Nanobody design against a putative bacterial 3-methyladenine DNA glycosylase

The target is a putative 3-methyladenine DNA glycosylase from bacteria, possibly a single domain of it: MKKLASGFYNRADVVKIAKELIGKILVTQFGEGITSGRIVETEAYAGAIDRASHAFNNRRTNRTEVMYKPGGVAYVYLIYGIHQLFNVVTNIKDVPHAILIRALDPIYGINTMLERTGKHRADYTLTKGPGNVSKALGITTSHTGVDLLGDEIYIAEDDFAVAKKDIIATPRIGVDYAGEDAKLPYRFILKDNPYVSGKKTQNTPKA

The starting binder is a nanobody, numbered sequentially along its chain: QVQLVESGGGLVQPGRSLRLSCAASGYTVSDVTSAWYRQAPGKQRELVASIDDDGITYYADSVKGRFTISRDNGKNTVYLQMNSLKPEDTAVYYCNVGLSNYWGQGTQVTVSS

The two are predicted to dock like this:
Amino acid sequence: MKKLASGFYNRADVVKIAKELIGKILVTQFGEGITSGRIVETEAYAGAIDRASHAFNNRRTNRTEVMYKPGGVAYVYLIYGIHQLFNVVTNIKDVPHAILIRALDPIYGINTMLERTGKHRADYTLTKGPGNVSKALGITTSHTGVDLLGDEIYIAEDDFAVAKKDIIATPRIGVDYAGEDAKLPYRFILKDNPYVSGKKTQNTPKA
Amino acid sequence: QVQLVESGGGLVQPGRSLRLSCAASGYTVSDVTSAWYRQAPGKQRELVASIDDDGITYYADSVKGRFTISRDNGKNTVYLQMNSLKPEDTAVYYCNVGLSNYWGQGTQVTVSS
């Protein structure tokens, strides 16, 4: 496995990066040991121009400040008071693009994931959905700003090949407040992977 | 750094066609997502169409079936073919390359009888 370098994150097109993350490996290394999973679902958030982004219209708050850092850092936010959602900040400084990791196919550390999630058996819910991704991998809001070039949280690649035809582009989930931007095909899924979240109709491309 | 030059707008009658062009520098259009937005007087800028680096397209419901986004990689240019134009298509049209917050001057499209 080879850890992704800063040049992977410091690129302009968040949609392209979100597609390229499909098939990469998210790794965490904490006191409980190593956990990892293959990224099978991402969502791109195009910052200031994107009504679905926390940084829409250059909204810059204590919460969103991390999105304006040079790419290659974690942004983790809490939703519904209980779910922590892990995002990858991309682009150069002051451009608040981010990518939400929505699902993993587990690779290593499944027993640790079970302990963190309180589950007694591995099934497809373990790392299906962005809240479960963070919970299984031990990622919390305290990791906002963590350098993804470091050793605690990082993304790596191996020789797993993903053909472009196996990446399906669909609308993002849960962004109806974004109006027309909710219809943008900025959610990317690995075709036929059972860990991909969403309803079957949300995961099927229109003809 | 990024420079965008929109052209091809004009005054046309309903039912006619126009083709908008966006010449870009600072990005290679085949490597990034490109989009067309429009802004009518008193309204917010809204997305009309987009095409990503793999050629996957999106169209707003109001223009689907009438407008086609495309690009010519050799000319580093993005196009919007607008057919069956309606008065409600009247707006300034802006192209966007690389999902940036940089905007050109736009090109005016006016559809009136």

All structures here are computed, and every verdict on binding is a prediction from a modelled interface, not a measurement.

Round 1 applies T33D/D54Y to the starting design, and the predicted effect on affinity is strongly detrimental. In the baseline, Thr33 of CDR1 hydrogen-bonds to the target's Asp13, while Asp54 of CDR2 forms salt bridges with the target's Lys19 and Lys164. The variant cannot be placed on the target with confidence, so its contacts are unknown. An aspartate at 33 would face a like charge, and a tyrosine at 54 cannot form salt bridges. Either could be responsible, and neither is kept.

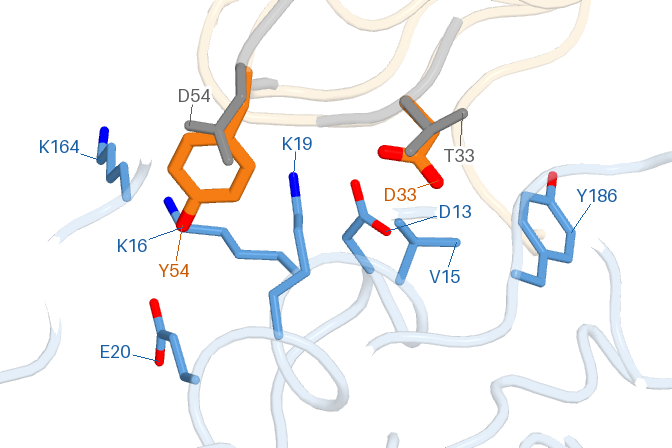
T33D/D54Y laid onto the earlier design's pose near the target's Asp13, Lys19 and Lys164, with old side chains gray, new ones orange and target residues blue. Each close-up shows one of several predicted models, with close polar atoms joined by dashes; the text counts only contacts that most of the models share.

Round 2 tests D52W in CDR2. In summary, it is a large predicted setback. Asp52 pairs with the target's Lys19, whereas the tryptophan spreads over Val15, Lys19, Ala169, Pro185, Tyr186 and Phe188. Elsewhere, the binder's Asp54 loses its salt bridge to Lys164 and its Tyr58 comes away from Lys183. The added packing apparently cannot pay for the lost charge pairing and the disturbed neighbours, and Asp52 stays.

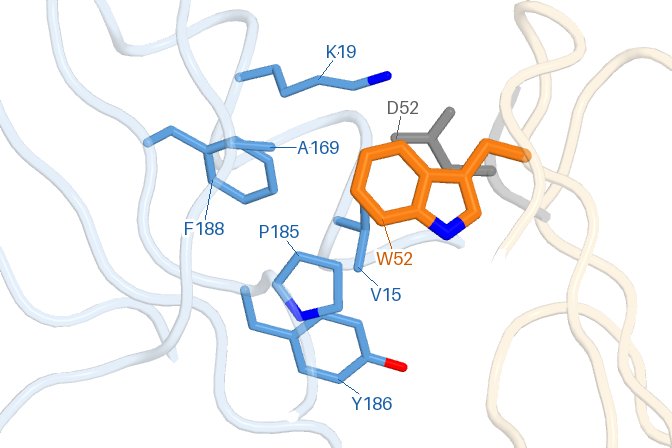
D52W with the target's Val15, Lys19, Ala169, Pro185, Tyr186 and Phe188.

Round 3 makes two CDR1 mutations, D31E/T33V, and the predicted strength of binding shrinks sharply. Asp31 only grazes the target's Asp13 and Lys16, and glutamate retains its charge. Valine is close to threonine in shape but has no hydroxyl to offer Asp13. That makes T33V the likelier culprit, although the pair is not separated and the model finds no reliable pose to inspect. The baseline is unchanged.

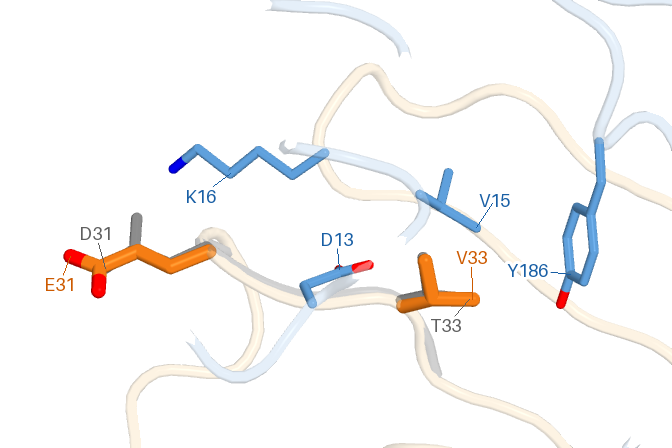
D31E/T33V laid onto the earlier design's pose, with the target's Asp13, Val15, Lys16 and Tyr186.

Round 4 introduces Y27M/Y58M, and the expected effect on affinity is beneficial. In CDR1, Tyr27 rests against the target's Ala12, which Met27 hardly reaches. In CDR2, Met58 preserves the tyrosine's packing on Lys183, Leu184 and Pro185 but gives up its hydrogen bond to Glu180. A flexible, nonpolar side chain may settle more comfortably on that leucine and proline. Still, the contacts show only losses and do not explain the gain, and neither mutation can take the credit alone. Both enter the baseline.

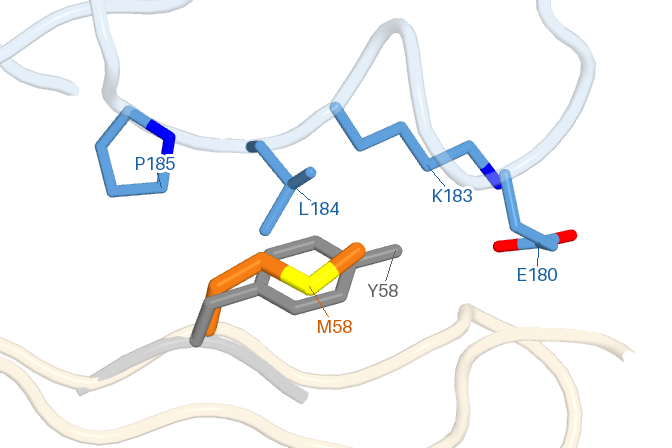
Y58M with the target's Glu180, Lys183, Leu184 and Pro185.

Round 5 makes S50I in CDR2, which amounts to a major setback in the prediction. Ser50 has only marginal contact with the target's Leu184, while isoleucine packs against both Leu184 and Tyr186. This looks like a good hydrophobic match, and no lost contact accounts for the result. One possibility is that the space is too tight for a larger, branched side chain. Ser50 remains.

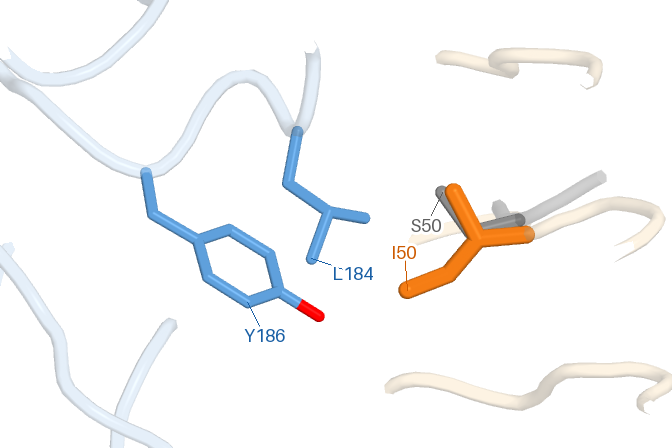
S50I with the target's Leu184 and Tyr186.

Round 6 brings L99F to CDR3, and for this variant the computed strength of binding falls steeply. Leu99 sits among the target's Val15, Ala46 and Ile49, with a backbone hydrogen bond to His97. Phenylalanine still meets those residues and extends to Asp13, Val14 and Tyr186, but the hydrogen bond disappears and the binder's Asn101 leaves Ala48. The ring probably needs more room than the site has and pushes the loop out of position. The baseline keeps Leu99.

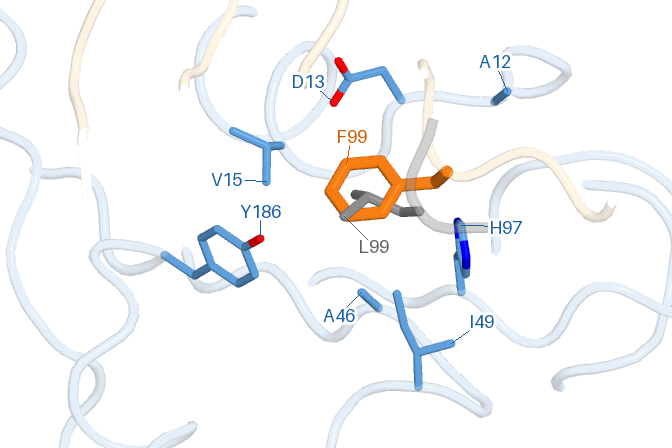
L99F among the target's Asp13, Val15, Ala46, Ile49, His97 and Tyr186.

Round 7 tries D53E in CDR2, with a detrimental effect on predicted affinity. Both acids pack against the target's Lys16, form a salt bridge with Lys19 and lie close to the like-charged Asp13. The contacts therefore do not explain the difference. The longer side chain may cost more to hold still, or may place its charge less well between the lysines and the aspartate. Asp53 is retained.

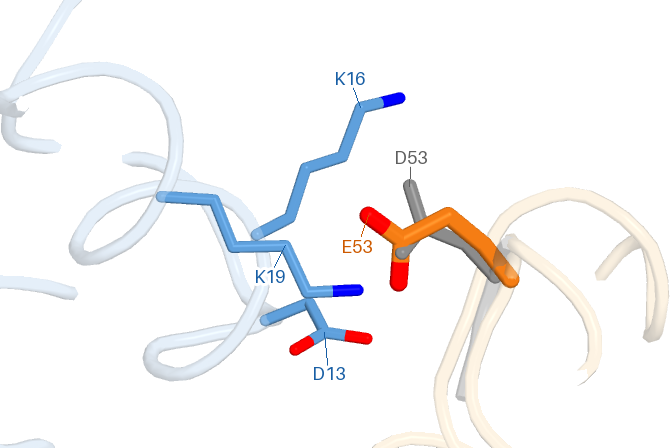
D53E with the target's Asp13, Lys16 and Lys19.

Round 8 tests T33R, and the summary is a predicted setback. Arginine replaces the threonine's hydrogen bonds to the target's Asp13 with a salt bridge and packs on Asp13 and Val15, but it also brings positive charge close to Lys19. The pose shifts. The binder's Asp52 loses its salt bridge to Lys19, Val32 leaves Asp13, and framework Gln44 trades its hydrogen bond to Arg51 for one to the backbone of Glu180. The binder's Glu46 also ends up against that like-charged Glu180. Matching one target charge seems to be of little use when it upsets the neighbouring pairs, and Thr33 stays.

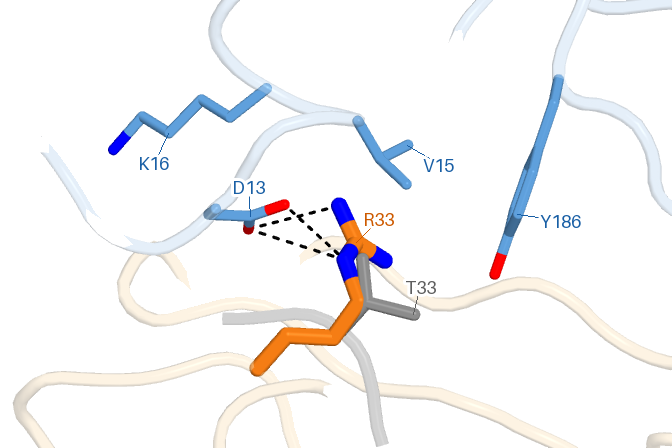
T33R with the target's Asp13, Val15, Lys16 and Tyr186.

Round 9 combines D52T/L99F, and binding is expected to weaken greatly. No trustworthy pose emerges. Threonine cannot reproduce the salt bridge from Asp52 to the target's Lys19, and Phe99 has already fared badly alone. Because L99F could account for the whole result, this round says little about threonine at 52 beyond its failure to rescue the design. Both are dropped.

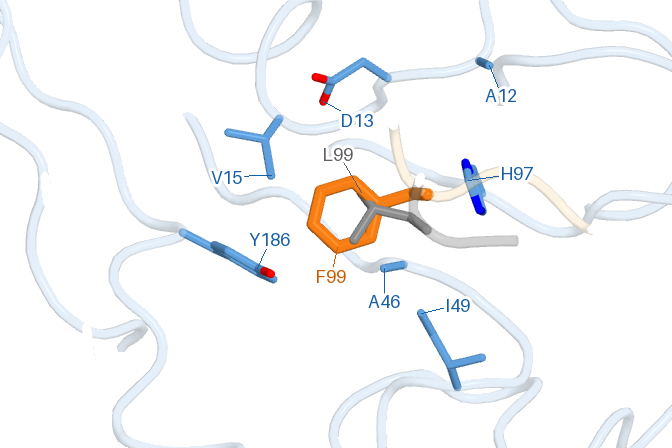
L99F with the target's Val15, Ala46, Ile49, His97 and Tyr186.

Round 10 pairs V32K/N101Y, and essentially no effect on affinity is expected. In CDR1, Val32 packs on the target's Asp13, while the lysine only brushes it and forms no salt bridge despite the opposite charge. In CDR3, Asn101 lies against Ala48, and the tyrosine adds packing on Ile49 and Asn58 along with a hydrogen bond to Asn57. A loss at one site may offset a gain at the other, or both may matter little. The baseline keeps Val32 and Asn101.

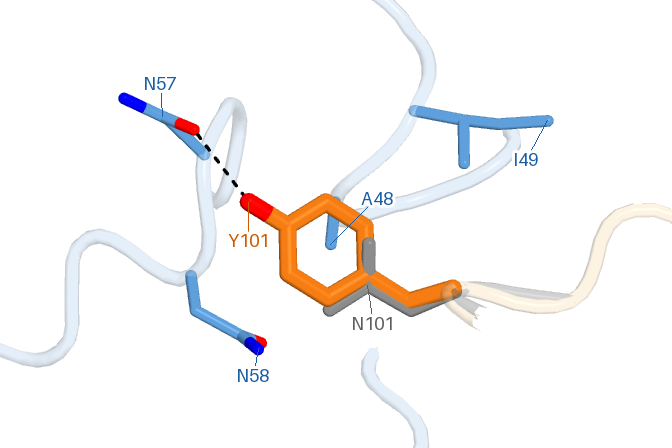
N101Y with the target's Ala48, Ile49, Asn57 and Asn58.

Round 11 makes S50F/N96W, which sums up as a severe predicted setback. Ser50 in CDR2 and Asn96 in CDR3 make only glancing contact with the target's Leu184 and Ile49, respectively. With aromatic rings at both positions, the model no longer settles on a convincing complex. Crowding at 50 would agree with the isoleucine result, though the share of Trp96 is unknown. Light contact need not mean there is space to fill, and neither mutation is adopted.

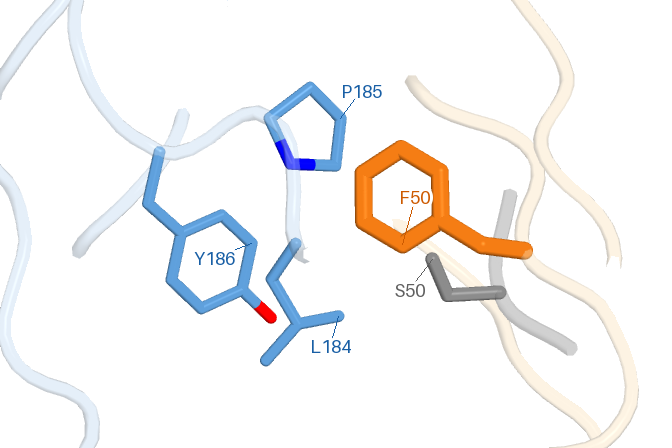
S50F with the target's Leu184, Pro185 and Tyr186.

Round 12 introduces D53W/L99Y, and this variant's predicted binding is far weaker. Its pose is too uncertain to read. Tryptophan removes the charge that Asp53 presents to the target's Lys19, and tyrosine puts an even larger ring where phenylalanine appeared to fit poorly, between Val15, Ala46 and Ile49. Both are plausible causes, and the baseline stands.

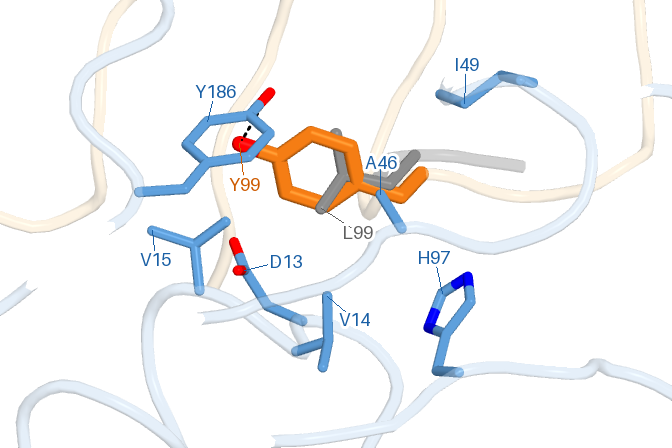
L99Y with the target's Val15, Ala46, Ile49, His97 and Tyr186.

Round 13 applies D53S/N96F, and the modelled effect on affinity is heavily detrimental. Again there is no dependable pose. Serine would remove the repulsion between Asp53 and the target's Asp13, but also the salt bridge to Lys19, while phenylalanine adds bulk near Ile49. Both variants with an aromatic residue at 96 have done badly, but each carries another suspect mutation, so that position remains unresolved. Neither change is carried forward.

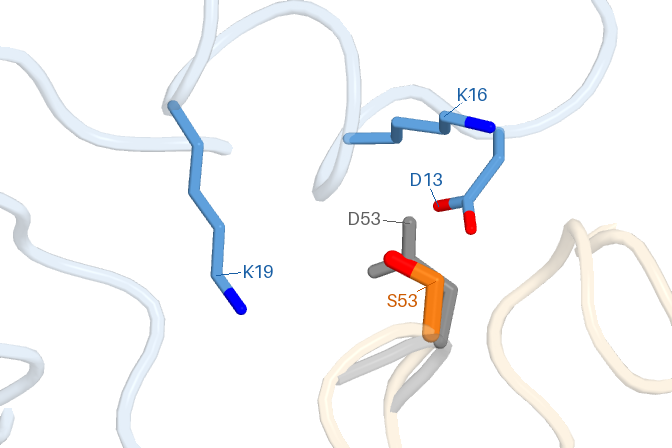
D53S with the target's Asp13, Lys16 and Lys19.

Round 14 takes D53W alone, and in summary it is a large setback for predicted binding. The tryptophan packs on the target's Asp13, Val15 and Lys16 but has no salt bridge to Lys19, and the binder's Asp52 and Asp54 lose theirs to that lysine as well. Gln44 also lets go of Arg51, and Glu46 approaches the like-charged Glu180. A new backbone hydrogen bond from Asp31 to Lys16 and packing of Asn101 on Ile49 do not compensate. The CDR2 aspartates seem to work as a unit, and this mutation alone could explain much of round 12. Asp53 stays.

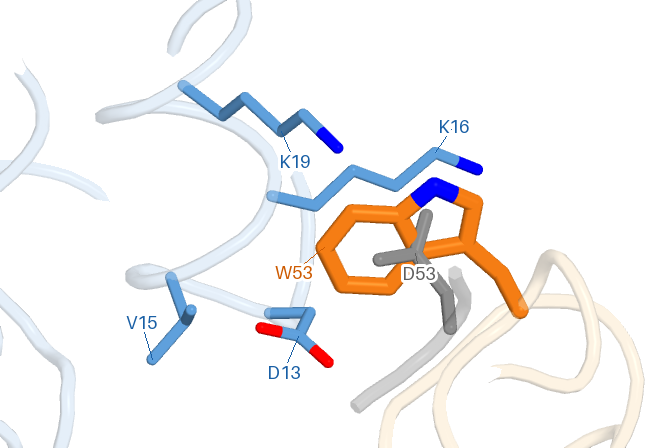
D53W with the target's Asp13, Val15, Lys16 and Lys19.

Round 15 makes S100A in CDR3, and the predicted strength of binding grows. Serine and alanine alike are barely within reach of the target's Ile49, but the neighbouring Asn101 of the binder now packs against it. The benefit is therefore probably indirect: removing the hydroxyl may let the loop lie more closely along this nonpolar residue. Ala100 joins the baseline.

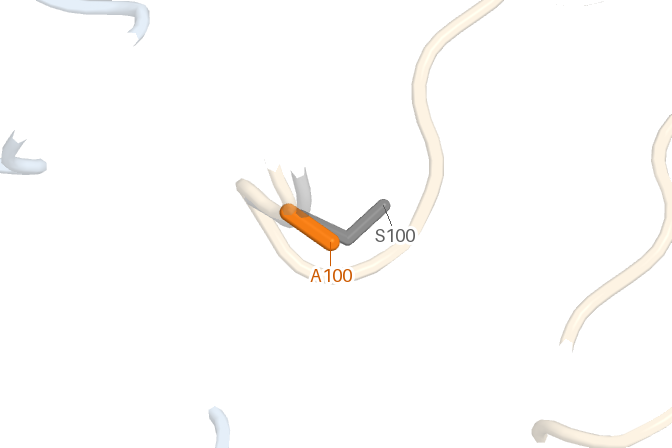
S100A, with no target residue close enough to be drawn.

Round 16 tests M58Y/L99A, and the expected effect on affinity is strongly detrimental. Ala99 keeps the backbone hydrogen bond to the target's His97 but loses the leucine's packing on Ala46 and Ile49. Tyr58 regains its hydrogen bond to Glu180 and still meets Lys183 and Pro185, though no longer Leu184, and the binder's Ala60 comes away from Glu180. The starting design tolerates Tyr58, so the emptied site at 99 is the likelier main cause, although the reversion may contribute. Neither is kept.

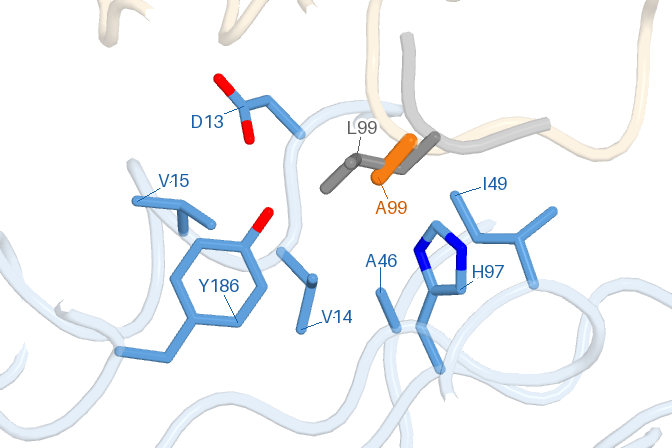
L99A with the target's Val15, Ala46, Ile49, His97 and Tyr186.

The best design overall is the round 15 baseline, carrying Y27M/Y58M/S100A. It has a confidently modelled interface and is predicted to bind better than the start: QVQLVESGGGLVQPGRSLRLSCAASGMTVSDVTSAWYRQAPGKQRELVASIDDDGITMYADSVKGRFTISRDNGKNTVYLQMNSLKPEDTAVYYCNVGLANYWGQGTQVTVSS

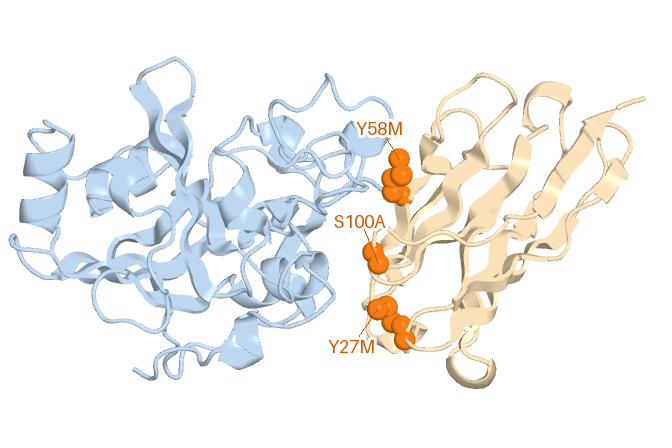
The whole final complex, with the target pale blue, the binder pale orange and side chains that differ from the start as orange spheres.

For this target, the predictions favor an acidic CDR2 facing the helical lysines. The binder's Asp52, Asp53 and Asp54 all pair with the target's Lys19, with Asp53 also engaging Lys16 and Asp54 reaching Lys164. At 53, even glutamate is a poorer choice than aspartate. Beside this cluster, the target's Asp13 appears best served by a small, neutral hydrogen-bonding residue, the binder's Thr33.

In CDR3, the predictions favor a medium-sized aliphatic side chain at 99, where leucine packs on the target's Ala46 and Ile49 while its backbone bonds to His97, followed by alanine at 100. The target's Lys183, Leu184 and Pro185 accept methionine from position 58, whose advantage is seen only together with Met27. The framework also takes part, with Gln44 and Arg45 bonding to the target's Arg51, Leu47 packing on Leu184 and Asp61 pairing with Lys183, though none of these is tested by mutation.

The predictions argue against bulk at binder positions 50, 52 and 53, aromatic rings or a much smaller residue at 99, and positive charge at 33. Larger side chains here repeatedly touch more of the target without improving predicted binding, so the favored changes are modest ones that leave the salt bridges to Lys19 and the seating of Leu99 intact.